Client: This site on a Cyanophyceae nuclease mixes glutamates and arginines around a tyrosine. How can a minibinder satisfy both kinds of charge and accommodate the ring?

Target: MTDTALIAQLKQSIDGLWLPSETEAPWTVPTWELTTGETDELLRVLRRAADTPITEISLPALMAQIERRCRGYGEEGKAIAERHHALFDWLESVGDRWRVFRVGEVTVDVVVVGETAAGYVALQTQSVET

Starting binder: NEEKEEEKKERKIKAAKTMKKLEILATLDLDDEKVQEEFNKLIMRYIRYTDDDDAINDPKFQRFMSYHLEYRKRKREEKRKKKKKKKKKKKQ

Backbone model:
Amino acid sequence: MTDTALIAQLKQSIDGLWLPSETEAPWTVPTWELTTGETDELLRVLRRAADTPITEISLPALMAQIERRCRGYGEEGKAIAERHHALFDWLESVGDRWRVFRVGEVTVDVVVVGETAAGYVALQTQSVET
Amino acid sequence: NEEKEEEKKERKIKAAKTMKKLEILATLDLDDEKVQEEFNKLIMRYIRYTDDDDAINDPKFQRFMSYHLEYRKRKREEKRKKKKKKKKKKKQ
């Protein structure tokens, strides 16, 4: 898969997809790029203070969280969970070392980052947790 | 482990407060978009504060979820009907 094709597929995979929380924030492919993939770089590209709390979770842990939240949405929630499962399976098929960062508190930036043939690839959304 | 017990107690208190807010919200106009937006917010908050599936399966909570789900279903159906009507007008 070429670099352009991989990003196009990612954008298609997340089209209309959102993260359940107190809001329904869409998944996006960010305009910024990572070179190191380290947390200080992440804080800079997200324009967050250097002392902003960051929590790392696994991709399966994120999926479990999504499944739990989707249980409140009936058939729509089942479809949303299935789309996330398919997306995460596809990510693992095209890349390695997928990491999930939760940045901040209350308004939490959720960033999924991994290494692919196209270099570092990220997707982000937001979870509102009051 | 005392810190984890205190956190569990705090979440239980927050879940109970959230349920009380859902009870009050259920007495308002359930066709109001802002009421339903608040329903969704509180449903997600409750889910986040509870640790187990028994809390999600609680019949009272399930009833409040159903109010929001029925609203979402009605909105999807209204959107579909508008699209169908627009398509029919274009054919004329």
């Amino acid at each position: 898969m070429t670099d352009t094709a991989l990003i196009a597929q990612l954008k298609q995979s997340i089209d209309g997809l959102w993260l359940p929380s107190e809001t329904e924030a869409p998944w996006t492919v960010p305009t910024w790029e990572l070179t190191t993939g380290e947390t200080d770089e992440l804080l800079r590209v997200l324009r967050r203070a250097a002392d902003t709390p960051i929590t790392e979770i696994s991709l399966p842990a994120l999926m479990a969280q999504i499944e739990r939240r989707c249980r409140g949405y009936g058939e729509e929630g089942k479809a949303i969970a299935e789309r996330h499962h398919a997306l995460f399976d596809w990510l693992e098929s095209v890349g390695d070392r997928w990491r999930v960062f939760r940045v901040g508190e209350v308004t939490v930036d959720v960033v999924v980052v991994g290494e692919t043939a196209a270099g570092y690839v990220a997707l982000q959304t937001q979870s509102v947790e009051t | 482990n005392e810190e984890k017990e205190e956190e569990k107690k705090e979440r239980k208190i927050k879940a109970a407060k959230t349920m009380k807010k859902l009870e009050i919200l259920a007495t308002l106009d359930l066709d109001d978009e802002k009421v339903q937006e608040e329903f969704n917010k509180l449903i997600m908050r409750y889910i986040r504060y509870t640790d187990d599936d028994d809390a999600i399966n609680d019949p009272k909570f399930q009833r409040f979820m159903s109010y929001h789900l029925e609203y979402r279903k009605r909105k999807r159906e209204e959107k579909r009907k508008k699209k169908k009507k627009k398509k029919k007008k274009k054919k004329q």

Consultant: We can compare each design with the current lead, initially the starting binder. All structures and binding outcomes here are computed, not measured.

Client: Binder Leu69, in helix 4, rests against target Tyr73. What does Leu69→Asp do?

Consultant: Predicted binding is about the same, so the lead stays. Aspartate only grazes the target, and binder Thr50 loses its hydrogen bond to target Arg68. Neither original contact seems essential.

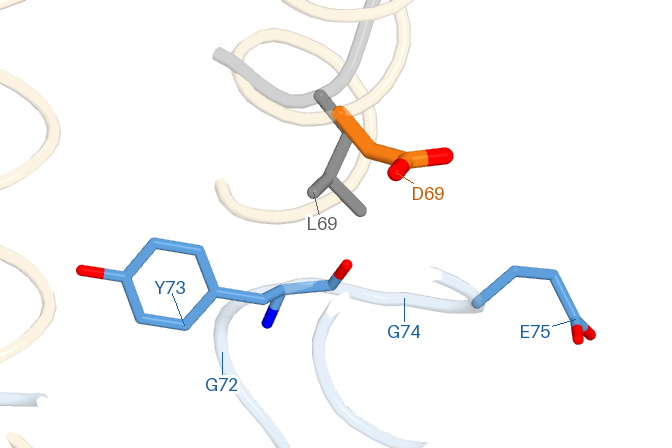
Leu69→Asp near target Tyr73, Gly74 and Glu75, with the old side chain gray, the new orange and target residues blue. Here and below, any dashes link polar atoms that lie close in one sampled model; some don't hold up in repeat predictions, and the text doesn't count them.

Client: And Arg48→Asn + Thr50→Asp? Arg48, in helix 2, pairs with target Glu22, touches Glu129 and hydrogen-bonds to Thr130's backbone. Loop residue Thr50 bonds to target Arg68.

Consultant: This is predicted to bind far more weakly. Asn48 bonds to target Arg69 and still touches Glu129, while Asp50 scarcely reaches Arg68. The lost salt bridge and hydrogen bonds probably outweigh that gain.

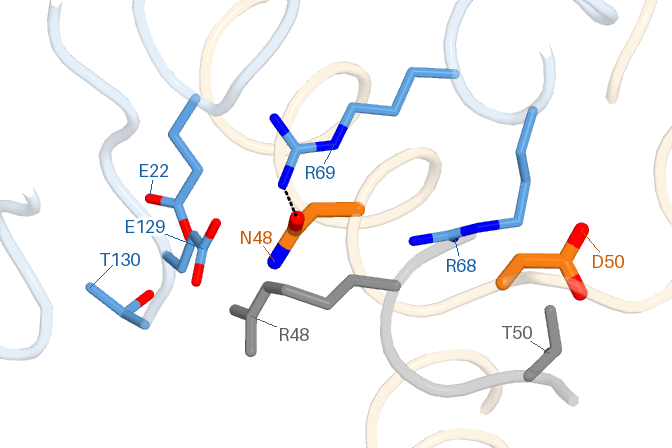
Arg48→Asn + Thr50→Asp near target Glu22, Arg68 and Arg69.

Client: What about Tyr49→Phe + Ile56→Val? Tyr49 bonds to target Thr130's backbone; Ile56, in helix 3, brushes target Arg68 and Arg71.

Consultant: Modelled binding hardly changes. Phenylalanine loses that bond and binder Thr50 loses its own to target Arg68, but Val56 settles against target Arg71, possibly compensating.

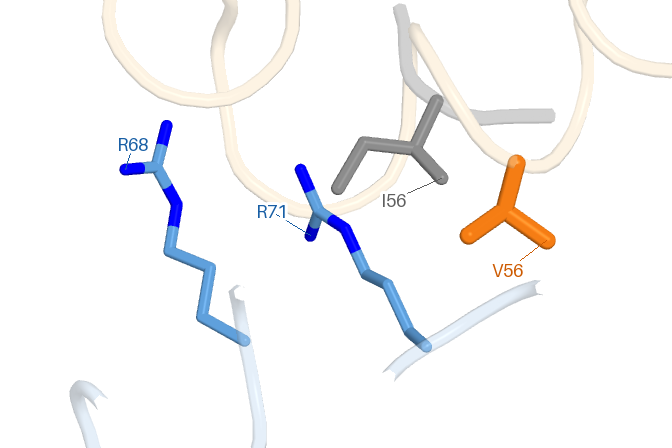
Ile56→Val beside target Arg68 and Arg71.

Client: Take Asp52→Glu + Arg72→Leu. Loop residue Asp52 skims target Arg68; Arg72, in helix 4, bridges target Glu24 and Glu76 and leans on Tyr73.

Consultant: It is expected to bind far more weakly. No reliable bound arrangement emerges, so blaming the lost positive charge is only an inference.

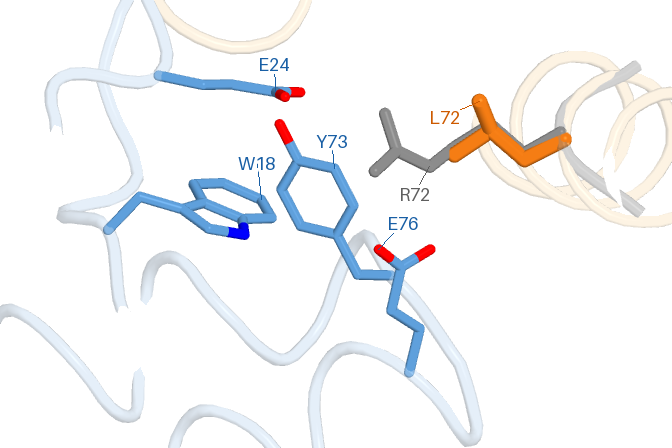
Arg72→Leu overlaid on the earlier complex, near target Glu24, Tyr73 and Glu76.

Client: Asn40, in helix 2, hydrogen-bonds to target Tyr73. How does Asn40→His fare?

Consultant: It is predicted to bind more tightly and becomes the current lead. Histidine keeps that bond, adds one to target Ser21's backbone and lies against Glu24 and Tyr73. Binder Ile43 and Met65 also meet Tyr73, though Thr50's bond to target Arg68 goes. A polar ring probably helps by combining packing with hydrogen bonding.

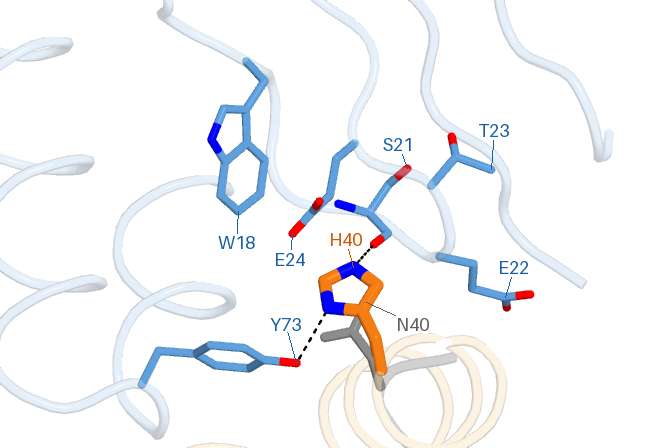
Asn40→His among target Ser21, Glu24 and Tyr73.

Client: Met44 nestles against target Pro20, Ser21, Glu22, Arg69 and Tyr73. What of Met44→Tyr?

Consultant: The prediction has it binding far more weakly. Tyrosine touches the same residues, but binder His40 loses its hold on target Tyr73. The rigid ring may crowd a space that flexible methionine fits.

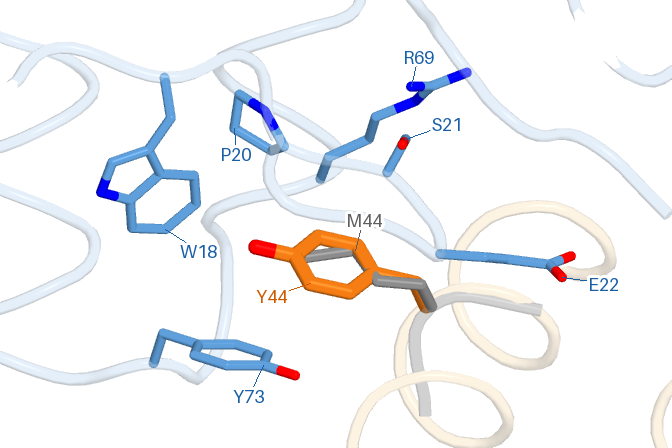
Met44→Tyr among target Ser21, Glu22 and Tyr73.

Client: And Ile43→Leu + Arg48→Pro? Ile43 contacts target Tyr73, while Arg48 engages target Glu22, Glu129 and Thr130.

Consultant: This pair is predicted to bind far more weakly, with no dependable placement on the target. Proline removes a charge and may distort helix 2.

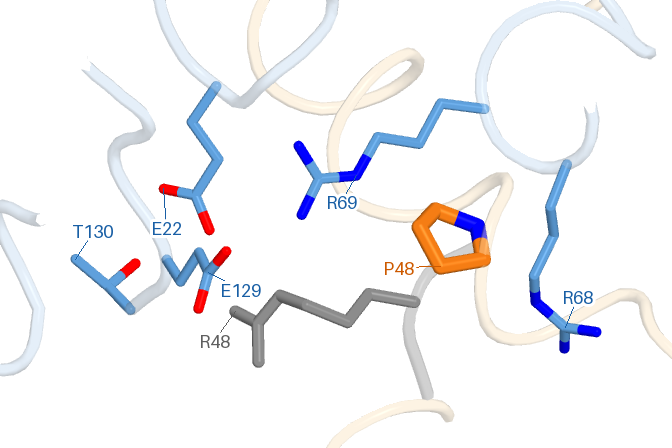
Arg48→Pro overlaid on the earlier complex, near target Glu22, Glu129 and Thr130.

Client: Arg48→Tyr + Asp51→Glu replaces that same arginine and a loop residue grazing target Arg68. What follows?

Consultant: The design is expected to bind more weakly. Tyr48 retains only target Glu129, and Glu51 stays peripheral, suggesting that the arginine's polar contacts matter.

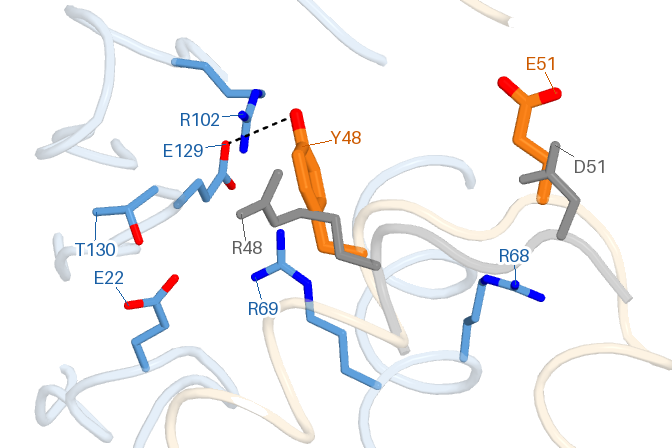
Arg48→Tyr + Asp51→Glu near target Glu22, Arg68 and Glu129.

Client: How about Met44→Ser + Arg45→Gln? Met44 spans target Pro20 to Glu22, Arg69 and Tyr73; Arg45 pairs with target Glu22 and bonds to Thr130.

Consultant: It binds more weakly in the prediction. Both replacements make hydrogen bonds, Ser44 to the target's Ser21 and Glu22 backbone, Gln45 to Glu22 and Thr130. These apparently cannot replace the lost packing and salt bridge.

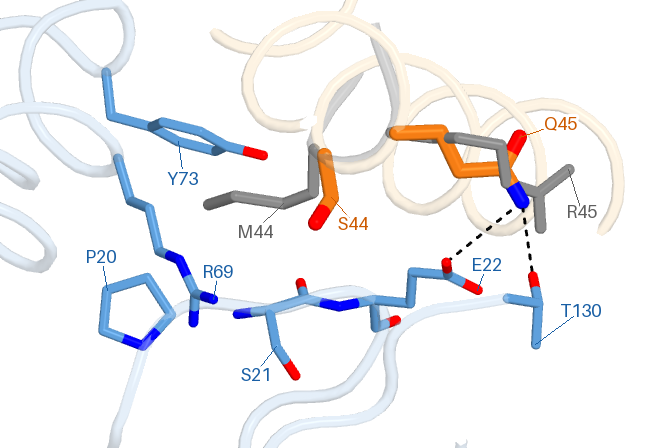
Met44→Ser + Arg45→Gln near target Ser21, Glu22 and Thr130.

Client: What does Arg48→His + Arg72→Leu do? Between them, these arginines pair with target Glu22, Glu24 and Glu76.

Consultant: It is modelled to bind more weakly. His48 bonds to target Arg69 and touches Glu129, while Leu72 finds no lasting partner. The missing salt bridges are the likely cost.

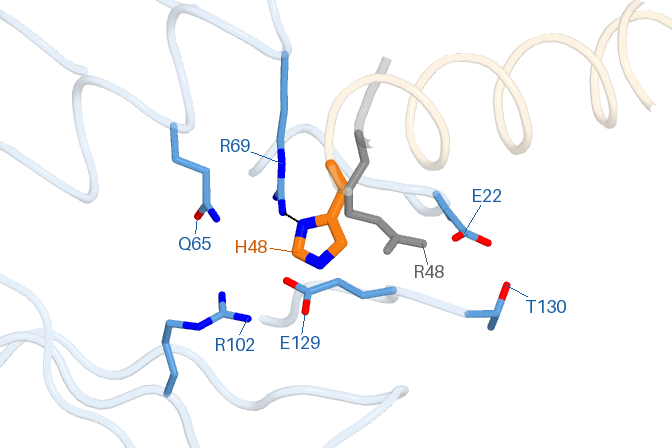
Arg48→His near target Glu22, Arg69 and Glu129.

Client: And Arg48→Lys + Arg76→Pro, where the arginines pair with target Glu22 and Glu76 respectively?

Consultant: Predicted binding is far weaker. Lys48 bonds to the target backbone at Glu129 and Thr130, but both salt bridges vanish. Proline makes no stable contact and may also disturb helix 4.

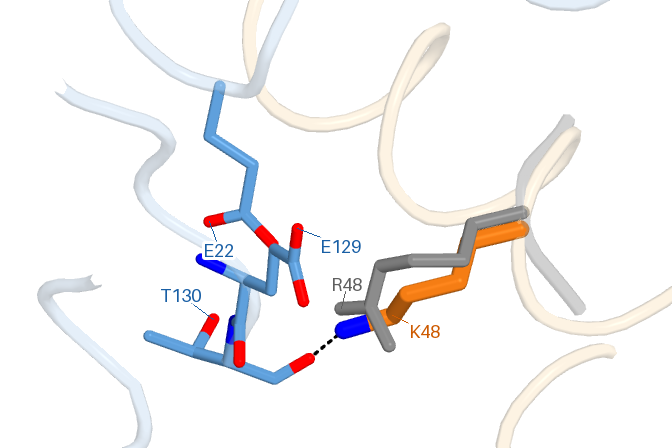
Arg48→Lys near target Glu22, Glu129 and Thr130.

Client: Consider His40→Tyr + Arg72→Asn. Both old residues touch target Glu24 and Tyr73, with His40 also reaching Ser21 and Arg72 reaching Glu76.

Consultant: That is predicted to bind far more weakly. Tyr40 keeps the bond to target Ser21 but loses the one to Tyr73, and Asn72 makes no salt bridges. Either loss could contribute.

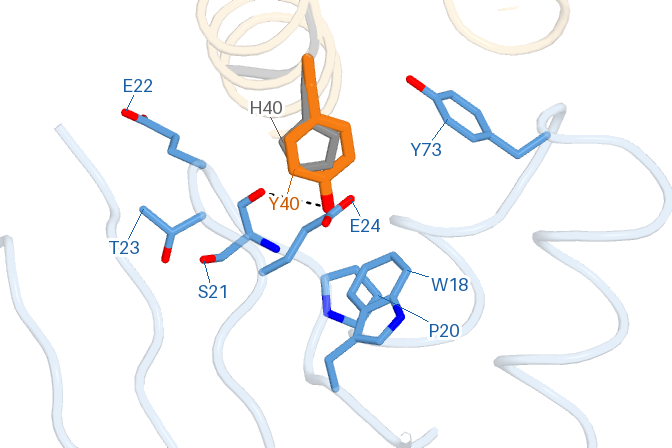
His40→Tyr among target Ser21, Glu24 and Tyr73.

Client: Ile43 sits against target Tyr73. What about Ile43→Met?

Consultant: Expected binding is essentially unchanged, so isoleucine stays. Methionine only brushes the ring, while binder Thr50 regains its bond to target Arg68, perhaps an even trade.

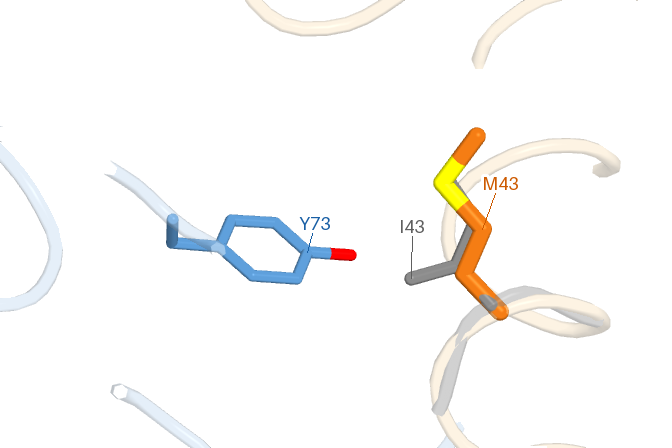
Ile43→Met beside target Tyr73.

Client: Leu69 touches target Tyr73, and Arg76 pairs with target Glu76. How does Leu69→Tyr + Arg76→Phe do?

Consultant: It is computed to bind far more weakly. Tyr69 contacts target Tyr73 and Gly74, but Phe76 has no regular partner, which suggests the lost salt bridge is costly.

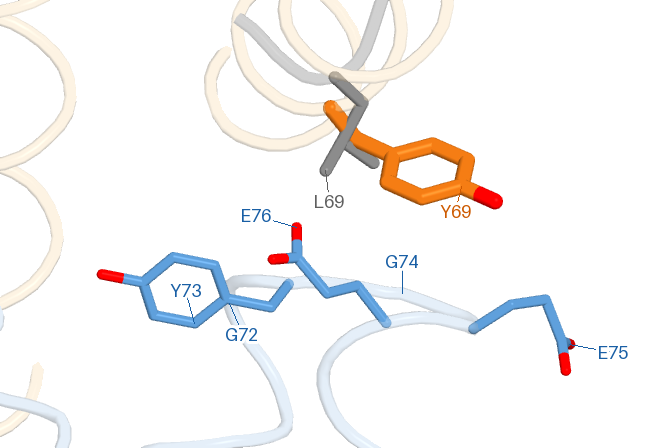
Leu69→Tyr near target Tyr73 and Gly74.

Client: And Ile47→Met + Arg72→Met? Ile47 lies against target Arg68; Arg72 holds target Glu24, Tyr73 and Glu76.

Consultant: Far weaker binding is predicted. Met47 makes only glancing contact, and binder Asp52 replaces Asp53 as target Arg71's partner. Met72 touches target Tyr73 and Glu76, but packing seemingly cannot substitute for charge.

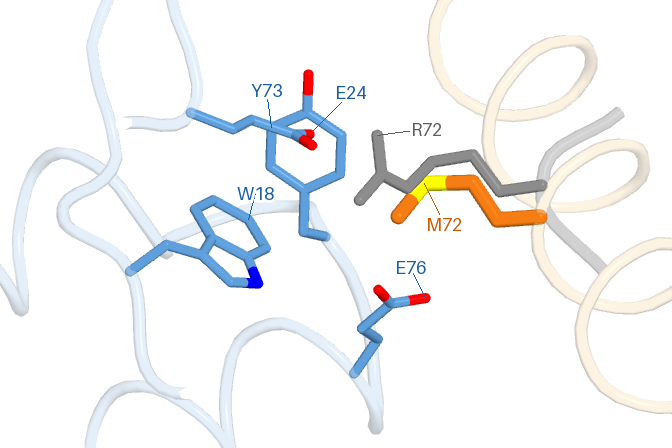
Arg72→Met near target Glu24, Tyr73 and Glu76.

Client: Lys41, in helix 2, rests on target Glu22. What does Lys41→Tyr give?

Consultant: A design predicted to bind more weakly. Tyrosine keeps that contact and adds hydrogen bonds to target Glu22 and Thr130, so the contacts do not explain the result.

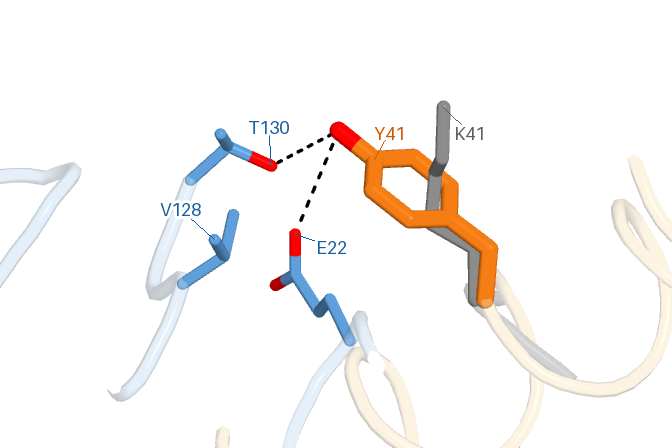
Lys41→Tyr near target Glu22 and Thr130.

Client: And Lys41→Ile + Tyr67→Ile? Lys41 touches target Glu22, while Tyr67, in helix 4, has no consistent target contact.

Consultant: This is predicted to bind more tightly, and both edits join the current lead. Ile41 still touches target Glu22, Ile67 stays off the interface, and some packing elsewhere disappears. The contacts offer no clear reason, and neither edit can be credited alone.

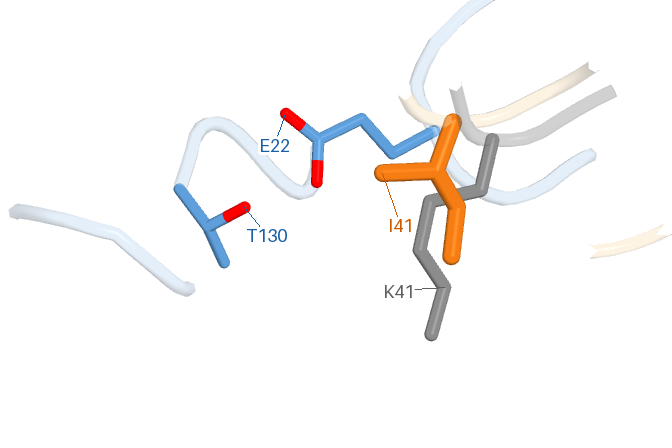
Lys41→Ile near target Glu22 and Thr130.

Client: What of Asp53→Glu + Lys75→His? Asp53, in helix 3, pairs with target Arg71; Lys75 has no regular target partner.

Consultant: It is expected to bind more weakly. Glu53 keeps the salt bridge and His75 remains unengaged, leaving the decline unexplained.

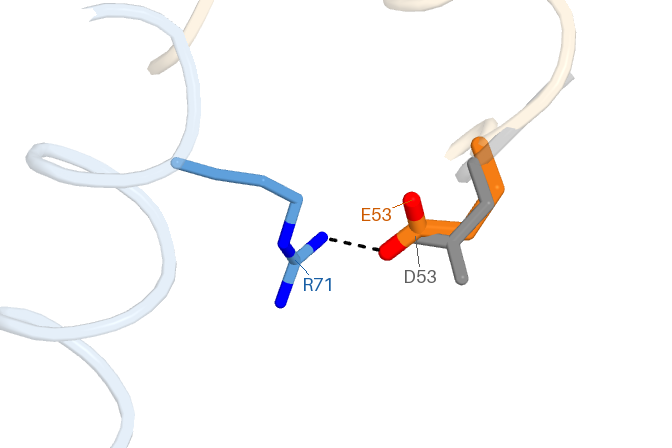
Asp53→Glu beside target Arg71.

Client: How about Arg72→Leu + Lys79→Tyr? Arg72 bridges target Glu24 and Glu76 beside Tyr73, while Lys79 makes no lasting contact.

Consultant: In the prediction, it binds more weakly. Leu72 touches target Glu24 and Tyr73, and Tyr79 reaches target Trp18 and Pro26. However, the salt bridges from binder positions 45 and 72 disappear, as does His40's hold on Tyr73, probably outweighing the gains.

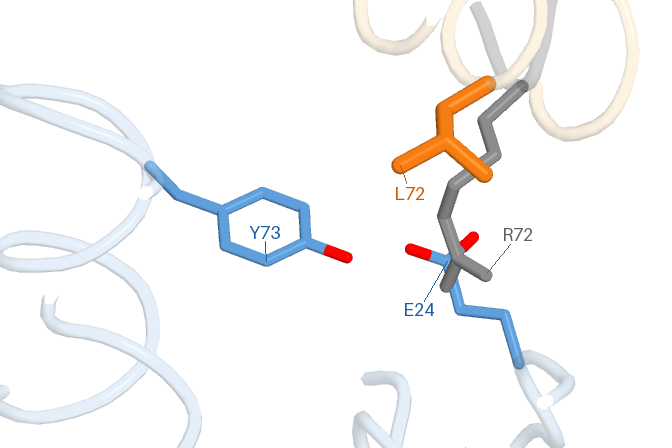
Arg72→Leu near target Glu24 and Tyr73, with the old binder overlaid on the new complex.

Client: Which design is best overall?

Consultant: The one carrying Asn40→His + Lys41→Ile + Tyr67→Ile. It is predicted to bind far more tightly than the start, with a confidently modelled interface.

Its sequence: NEEKEEEKKERKIKAAKTMKKLEILATLDLDDEKVQEEFHILIMRYIRYTDDDDAINDPKFQRFMSIHLEYRKRKREEKRKKKKKKKKKKKQ

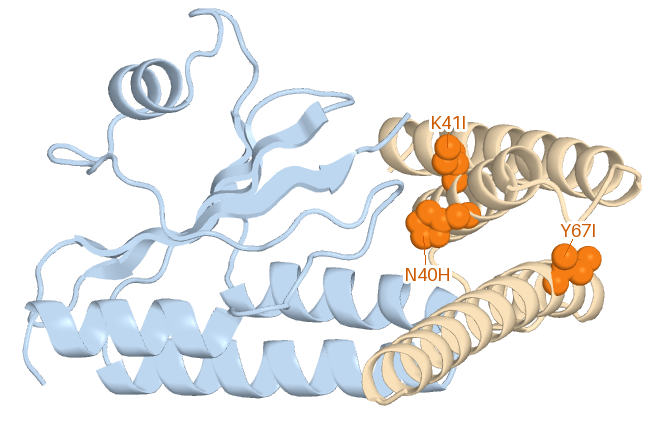
The final complex, with the target pale blue, the binder pale orange and side chains differing from the start as orange spheres.

Client: So what does this target want from a binder?

Consultant: The predictions favor packing around target Tyr73, flanked by complementary charges. On binder helix 2, that means histidine's polar ring at 40, flexible methionine at 44, and arginines at 45 and 48 facing target Glu22 and Thr130. On helix 4, arginine at 72 meets target Glu24 and Glu76, and another at 76 also meets Glu76. Binder Asp53 answers target Arg71. Isoleucines at 41 and 67 are favored as a pair, while 43, 49, 56 and 69 tolerate some change.

The predictions disfavor tyrosine at 41 or 44, proline in these helices, and removing the interface arginines, although the last two are only seen alongside other edits. Extra hydrogen bonds or packing alone do not ensure tighter predicted binding.